# Antibody substitutions against a mycobacterial cupin domain-containing protein

Target, a cupin domain-containing protein from Mycobacteriaceae: MLLAGPASATPGTGVQVETLSKNTVNGVDYIVTQITVAPGGGTGWHYHPGEVFGFIKEGTMTHYGPNCLVDDVFATGVPVKEGVGPGFVHNGRNEGSTPLVMEVVYINPVGTPLSVEVPEPENCTIP

Starting antibody Fv: VH: EVQLVESGGGLIQPGGSLRLSCAASGLELDDYRMHWVRQAPGKGLEWVSVLHYFGFPIYADSVKGRFTISRNNSKNTLYLQMNSLRAEDTAIYYCARNRRAPLDSWGQGTLVTVSS VL: DIQMTQSPSSVSASVGDRVTITCRASQGNRYGLAWYQQKPGKAPQLLIYAGYTLASGVPPRFSGSGSGTDFTLTITSLQPEDFASYYCQQRNVNQRITFGGGTKVEIK

Modelled complex:
Amino acid sequence: MLLAGPASATPGTGVQVETLSKNTVNGVDYIVTQITVAPGGGTGWHYHPGEVFGFIKEGTMTHYGPNCLVDDVFATGVPVKEGVGPGFVHNGRNEGSTPLVMEVVYINPVGTPLSVEVPEPENCTIP
Amino acid sequence: EVQLVESGGGLIQPGGSLRLSCAASGLELDDYRMHWVRQAPGKGLEWVSVLHYFGFPIYADSVKGRFTISRNNSKNTLYLQMNSLRAEDTAIYYCARNRRAPLDSWGQGTLVTVSS
Amino acid sequence: DIQMTQSPSSVSASVGDRVTITCRASQGNRYGLAWYQQKPGKAPQLLIYAGYTLASGVPPRFSGSGSGTDFTLTITSLQPEDFASYYCQQRNVNQRITFGGGTKVEIK
Repeated sequence: MLLAGPASATPGTGVQVETLSKNTVNGVDYIVTQITVAPGGGTGWHYHPGEVFGFIKEGTMTHYGPNCLVDDVFATGVPVKEGVGPGFVHNGRNEGSTPLVMEVVYINPVGTPLSVEVPEPENCTIP
Repeated sequence: EVQLVESGGGLIQPGGSLRLSCAASGLELDDYRMHWVRQAPGKGLEWVSVLHYFGFPIYADSVKGRFTISRNNSKNTLYLQMNSLRAEDTAIYYCARNRRAPLDSWGQGTLVTVSS
Repeated sequence: DIQMTQSPSSVSASVGDRVTITCRASQGNRYGLAWYQQKPGKAPQLLIYAGYTLASGVPPRFSGSGSGTDFTLTITSLQPEDFASYYCQQRNVNQRITFGGGTKVEIK
């Protein structure tokens, strides 16, 4: 379940999310998901209020930063760690021809969203 | 203020071993990819190794099997264990970091001389 | 790995000159190119990343350009503090890094 953002947010396309586990310890959620992104799809522009890390199980993720530039590319088997907070807006896209599959762990204070959708950056045209 | 301070360089004979340290302040090492880059006297920059997120190490072919990159998060210190040293390993060794941008903070370097 | 061919290996120039340094990558990728400045006896410092974005504190006389496999660093009015060595740098998707051979900018 993706958290809804404000008006003019850029939601993901071609994204399926499966929650593999969720445990709450001392007011903190530990959530493991599998995220599948179809060819040409992407996560949309967002940031995370909590810690997010994982790895690429299949395919390659092209990672765009808030200046609309590719700031990283994560191939199969490569670990991923996202920045925390609104200063780390990003968009993860599948620019390949096969599915992108990611295993993702969220470490999130209870009651906060896993991600916050935001508008596309100024002068940004990502397909 | 971010600071990276290398130490542990010195004179060593071929076949010897040496461990370099890079003490960090103003940053948490596990938030960054941490690199070693070396520069032989009068030569250009040569990338040596990165400790990727979660301690995932990657090496240049010229040092793979001989060098080991690691860190101790409680000491906020990056290490480079260098074994089976050769004359061509003689260089100033820099530590550097990145997260998204390329190597945006560098230490001052520490000199390793491998000579008989 | 991506091979980086940087030219010229050195250039003699006067204060106020325009200096152009080029790098050619053996193949392109999506990261864009980074440029570093290294003054004598000092560690390198990030100058430009993503092909054209100036790092914090870098004066506007420095600019980066290029696309695909061909990239250029330009200093539009050389200052005394710009006499240094310059290196381009590319990241590979396998997370390895390649530097160009360097260009030494010397006072004429």

The site combines strand residues, including Phe53, Phe55, Asp71, Asp72, Val73 and Lys81, with loop residues such as Leu69, Val70, Val78, Pro79 and Glu95. At the start, CDR-H2 covers the target around Pro79, CDR-H3 reaches Asp71, and the light chain lies along residues 69 to 73. Antibody residues are marked VH or VL and numbered sequentially along each chain. Unmarked residues belong to the target.

All structures and effects here come from comparing computed models, and none is measured. Each trial modifies the template, meaning the best design up to that point.

## CDR-H2 and the loops near Asp71

Trial 1 is VH p.Tyr53Leu, which leaves the predicted hold on the target much looser than the template's. In CDR-H2, VH Tyr53 rests against target Lys81, whereas the leucine variant cannot be placed reliably. An aromatic ring offers a broad face to a lysine's long side chain, and the shorter, branched leucine may be a poor replacement for it.

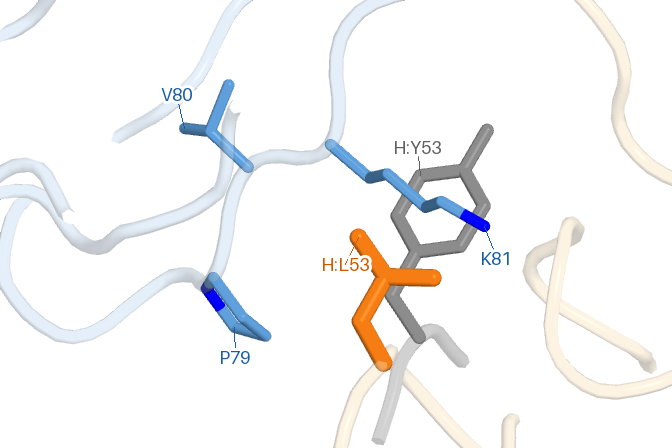
VH p.Tyr53Leu near Pro79, Val80 and Lys81, with the old side chain in gray, the new one in orange and target residues in blue. The close-ups each come from a single predicted structure, whose polar contacts are dashed; the discussion ignores those that don't recur across predictions.

Trial 2 combines VH p.His52Phe and VH p.Arg100Glu, and the modelled grip is far looser than before. VH His52 lies against Val78 and Pro79 and hydrogen-bonds to the Pro79 backbone. VH Arg100, in CDR-H3, forms salt bridges with Asp71 and Glu82. The variant has no dependable binding geometry. Phenylalanine cannot make that hydrogen bond, and glutamate would put a negative charge beside acidic residues, so either could be responsible.

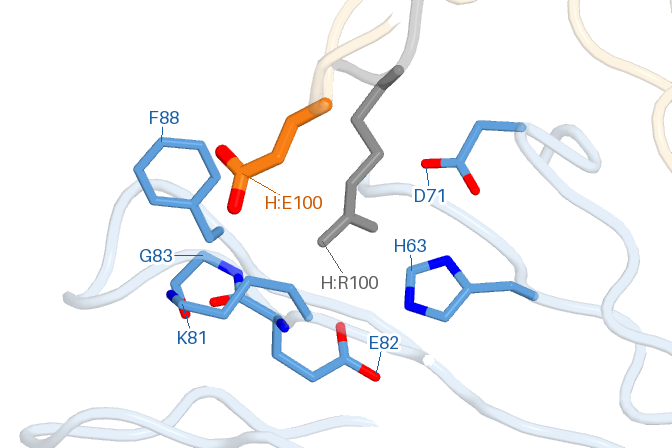
VH p.Arg100Glu with target residues including Asp71, Glu82 and Phe88.

For trial 3, VL p.Ala50Ile, we'd expect binding to be much weaker than the template's. VL Ala50, in CDR-L2, only grazes Leu69, and with isoleucine the placement of the antibody becomes uncertain. A light contact need not mean spare room, and the bulkier side chain may crowd the target or neighboring antibody loops.

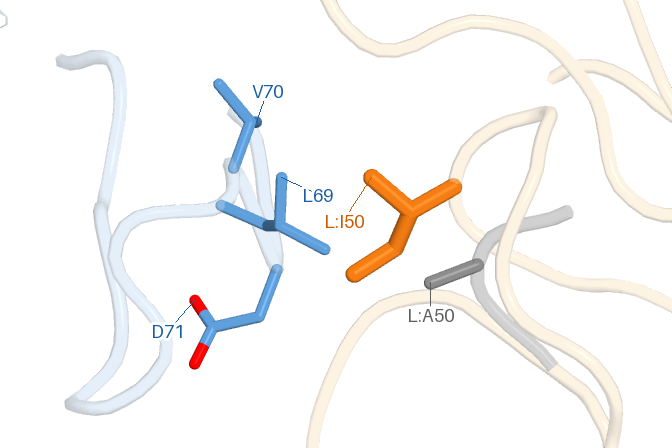
VL p.Ala50Ile beside target Leu69, Val70 and Asp71.

In trial 4, VH p.Arg100Leu and VL p.Arg91Asp together appear to disfavor binding strongly in the model. Both template arginines engage Asp71: VH Arg100 through a salt bridge, and VL Arg91, in CDR-L3, through a hydrogen bond to its backbone. No reliable complex emerges. Removing positive charges and adding a negative one plausibly suits this acidic patch badly, though the effects cannot be separated.

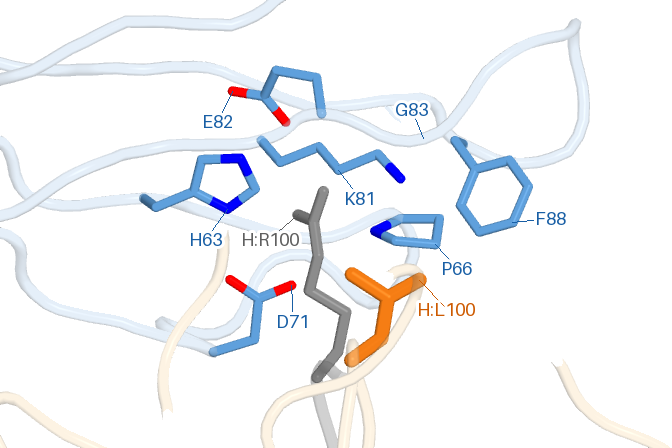
VH p.Arg100Leu with target residues including Asp71, Glu82 and Phe88.

Trial 5 tests VH p.Arg100Pro, and the computed verdict is highly detrimental. The arginine's salt bridges to Asp71 and Glu82 are impossible for proline, and the variant finds no convincing fit. Proline also restricts the backbone, but the feature it shares with the glutamate and leucine variants is the missing positive charge.

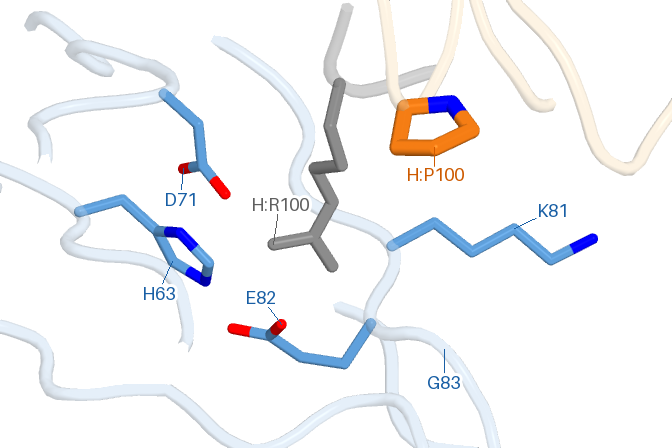
VH p.Arg100Pro overlaid on the template's pose, near target Asp71 and Glu82.

## Contacts along Val73 to Lys81

Trial 6 pairs VH p.Phe56Ile with VL p.Gln95Asn, and the binder shows a predicted loss of affinity relative to the template. VH Phe56 sits against Pro79, and VL Gln95 hydrogen-bonds to the Val73 backbone. The variant's contacts cannot be assigned with confidence. Isoleucine lacks the flat ring that stacks well on proline, while asparagine keeps the amide but shortens its reach. Either change might explain the loss.

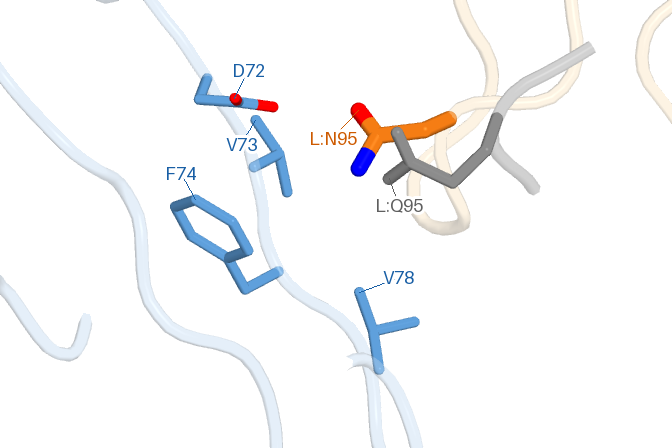
VL p.Gln95Asn near target Asp72, Val73, Phe74 and Val78.

Trial 7, VH p.Tyr53Arg, leaves the modelled hold far looser than the template's. The tyrosine's contact with Lys81 gives way to an unresolved arrangement. Arginine could repel the lysine, but neutral leucine also fares poorly here, so loss of the ring is the simpler shared explanation.

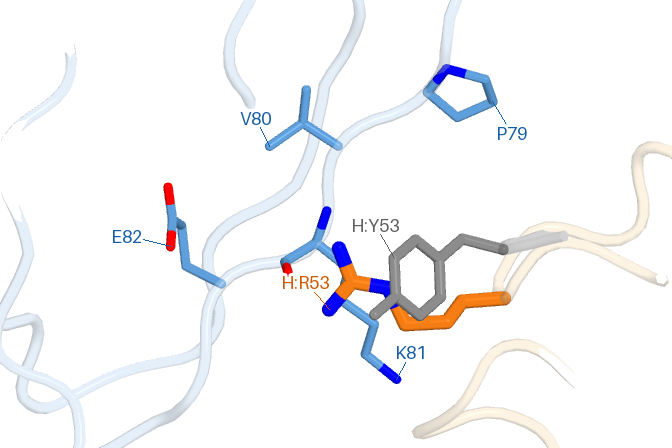
VH p.Tyr53Arg overlaid on the template's pose, near target Pro79, Lys81 and Glu82.

## CDR-H3 and CDR-L2

In trial 8, the VH p.Ala101Leu variant's predicted grip is tighter than before. Neither alanine nor leucine at this CDR-H3 position makes a persistent contact with the target, and VL Tyr31 actually loses its hydrogen bond to Asp72. The contacts do not explain the gain, although leucine might support the loop from within the antibody. This variant becomes the template.

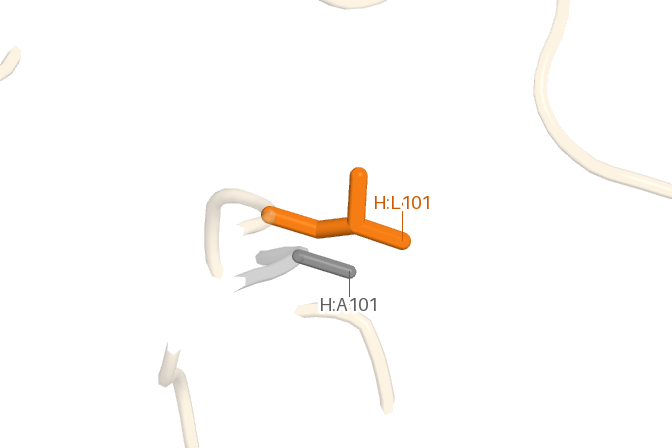
VH p.Ala101Leu, with no target residue close enough to be drawn.

For trial 9, VH p.Arg100Lys with VL p.Thr53Arg, we'd expect binding to be much stronger than the template's. VH Lys100 stays against Asp71 and keeps the positive charge, but lacks the arginine's salt bridge. VL Arg53, in CDR-L2, touches Leu69 as the threonine does.

The added contacts lie elsewhere: VH His52 and VH Ile58 meet Val78, and VH Phe56 reaches Phe55. This suggests that CDR-H2 settles more closely onto the hydrophobic patch, though neither substitution can be credited individually. Both are carried into the template alongside VH Leu101.

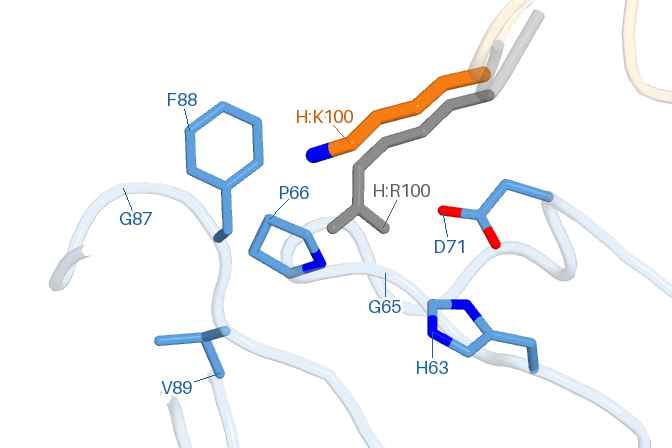
VH p.Arg100Lys with target residues including His63, Asp71 and Phe88.

## CDR-H2 and CDR-L3

Trial 10 combines VH p.Tyr53Trp and VH p.Phe54Met, a pair that the model indicates is strongly unfavorable to binding. In the template, VH Tyr53 contacts Lys81, and VH Phe54 nestles against target Phe53 and Pro79. The variant has no trustworthy placement. One ring grows while its neighbor becomes a flexible chain, and either change could upset the fit.

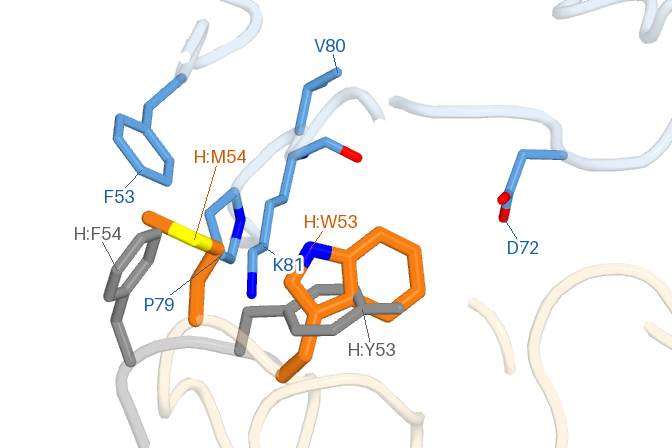
VH p.Tyr53Trp and VH p.Phe54Met overlaid on the template's pose, near target Phe53, Pro79 and Lys81.

Trial 11 isolates VH p.Tyr53Trp, and the computed verdict is detrimental. Tryptophan keeps the Lys81 contact and adds Phe74 and Val80. However, VH Phe56 loses Phe55, VH Ile58 loses Val78, and VL Asn94 loses its backbone hydrogen bond with Val73. The larger ring seems to gain local contact at the expense of the wider fit. The loss is milder than in trial 10, suggesting that VH Met54 adds a penalty there.

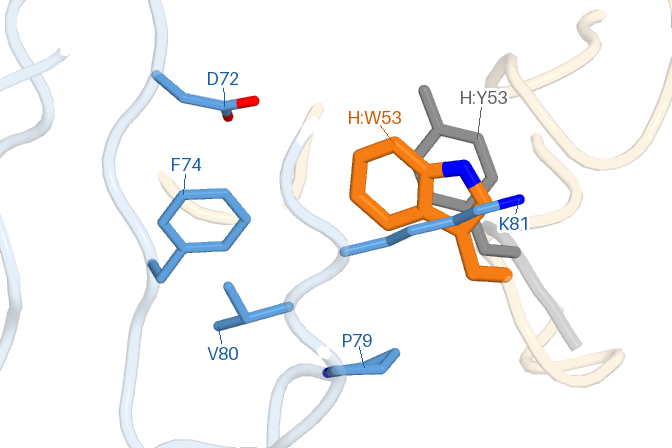
VH p.Tyr53Trp among target Asp72, Phe74, Pro79, Val80 and Lys81.

In trial 12, the binder carrying VL p.Val93Ala and VL p.Gln95Glu shows a large predicted loss of affinity against the template. In CDR-L3, VL Val93 touches Val73 and Ala75, while alanine retains only Val73. VL Gln95 hydrogen-bonds to Asp72 and the Asp71 backbone, whereas glutamate merely brushes Val78. Replacing a hydrogen-bond donor with an acid plausibly disfavors this patch, though the smaller alanine may contribute too.

VH Phe54 gains Lys81 and VL Arg91 gains a salt bridge to Asp72, but the three contacts lost in trial 11 disappear again.

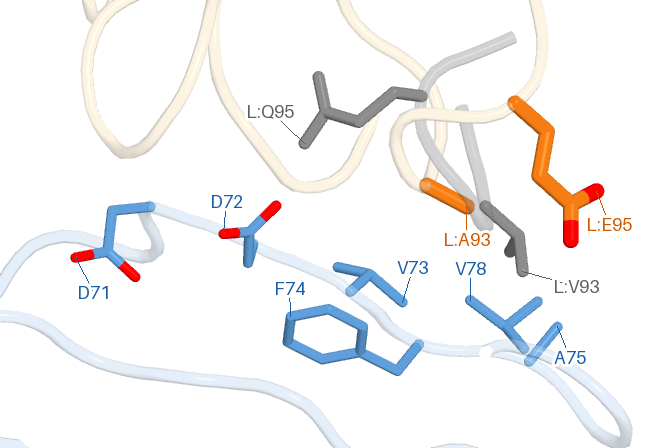
VL p.Val93Ala and VL p.Gln95Glu near target Asp71, Asp72, Val73, Ala75 and Val78.

Trial 13, VH p.His52Met with VH p.Asn98Ala, leaves the predicted hold much looser than the template's. VH His52 rests on Val78 and Pro79, while VH Asn98, in CDR-H3, has no lasting target contact. The variant's position on the target is uncertain. Losing the histidine ring could matter directly, whereas the alanine would presumably act through loop shape.

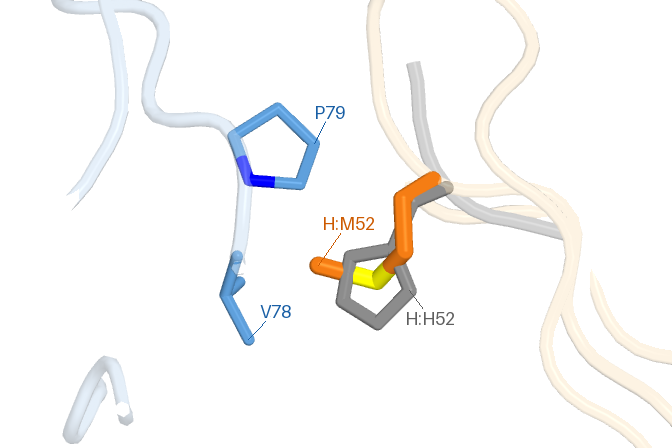
VH p.His52Met beside target Val78 and Pro79.

In trial 14, with VH p.His52Met alone, the modelled grip is far looser than the template's. Methionine only skims Val78 and Pro79, where histidine sits snugly. VL Arg91 gains a salt bridge to Asp72 and VL Gln95 a hydrogen bond to the Val73 backbone, but the same three contacts of VH Phe56, VH Ile58 and VL Asn94 are lost. The compact polar ring seems to help seat the interface. Methionine suffices for a large loss, leaving the effect of VH p.Asn98Ala unknown.

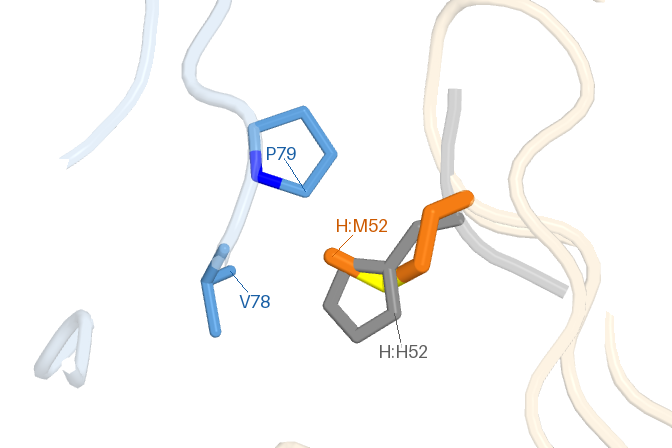
VH p.His52Met with target Val78 and Pro79.

## The interface as a whole

The best design is the trial 9 variant, carrying VH p.Arg100Lys, VH p.Ala101Leu and VL p.Thr53Arg. It is predicted to bind far better than the start, with a confidently modelled interface.

Its sequence: VH: EVQLVESGGGLIQPGGSLRLSCAASGLELDDYRMHWVRQAPGKGLEWVSVLHYFGFPIYADSVKGRFTISRNNSKNTLYLQMNSLRAEDTAIYYCARNRKLPLDSWGQGTLVTVSS VL: DIQMTQSPSSVSASVGDRVTITCRASQGNRYGLAWYQQKPGKAPQLLIYAGYRLASGVPPRFSGSGSGTDFTLTITSLQPEDFASYYCQQRNVNQRITFGGGTKVEIK

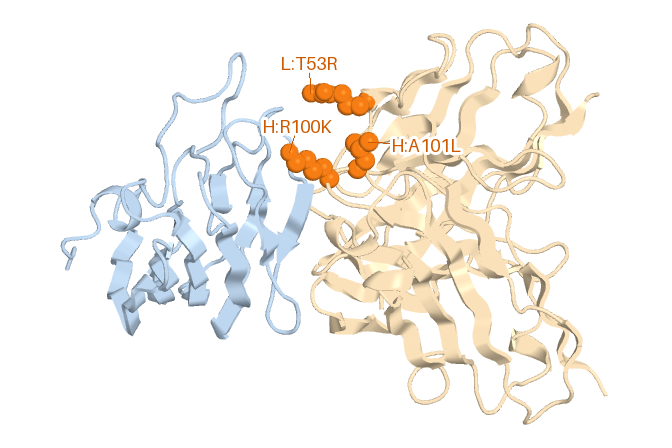
The final complex, with the target in pale blue, the antibody in pale orange and side chains that differ from the start as orange spheres.

The predictions favor a closely fitted set of CDR-H2 rings over target Phe53, Phe55, Val78, Pro79 and Lys81. Histidine at VH 52 and tyrosine at VH 53 have direct support, while phenylalanine at VH 54 and VH 56 is supported only through paired substitutions.

Near Asp71 and Asp72, they favor positive or hydrogen-bond-donating side chains, such as VH Lys100 and VL Gln95. The untested VH Arg33 and VL Arg30 fit this theme, pairing with Asp72 and Glu95. They also favor small alanine over isoleucine at VL 50 beside Leu69, and leucine over alanine at VH 101 despite its lack of steady target contact.

The changes to avoid, on these predictions, are acids facing Asp71 and Asp72, proline at VH 100, and CDR-H2 replacements that remove a ring or enlarge VH 53 at the cost of neighboring contacts.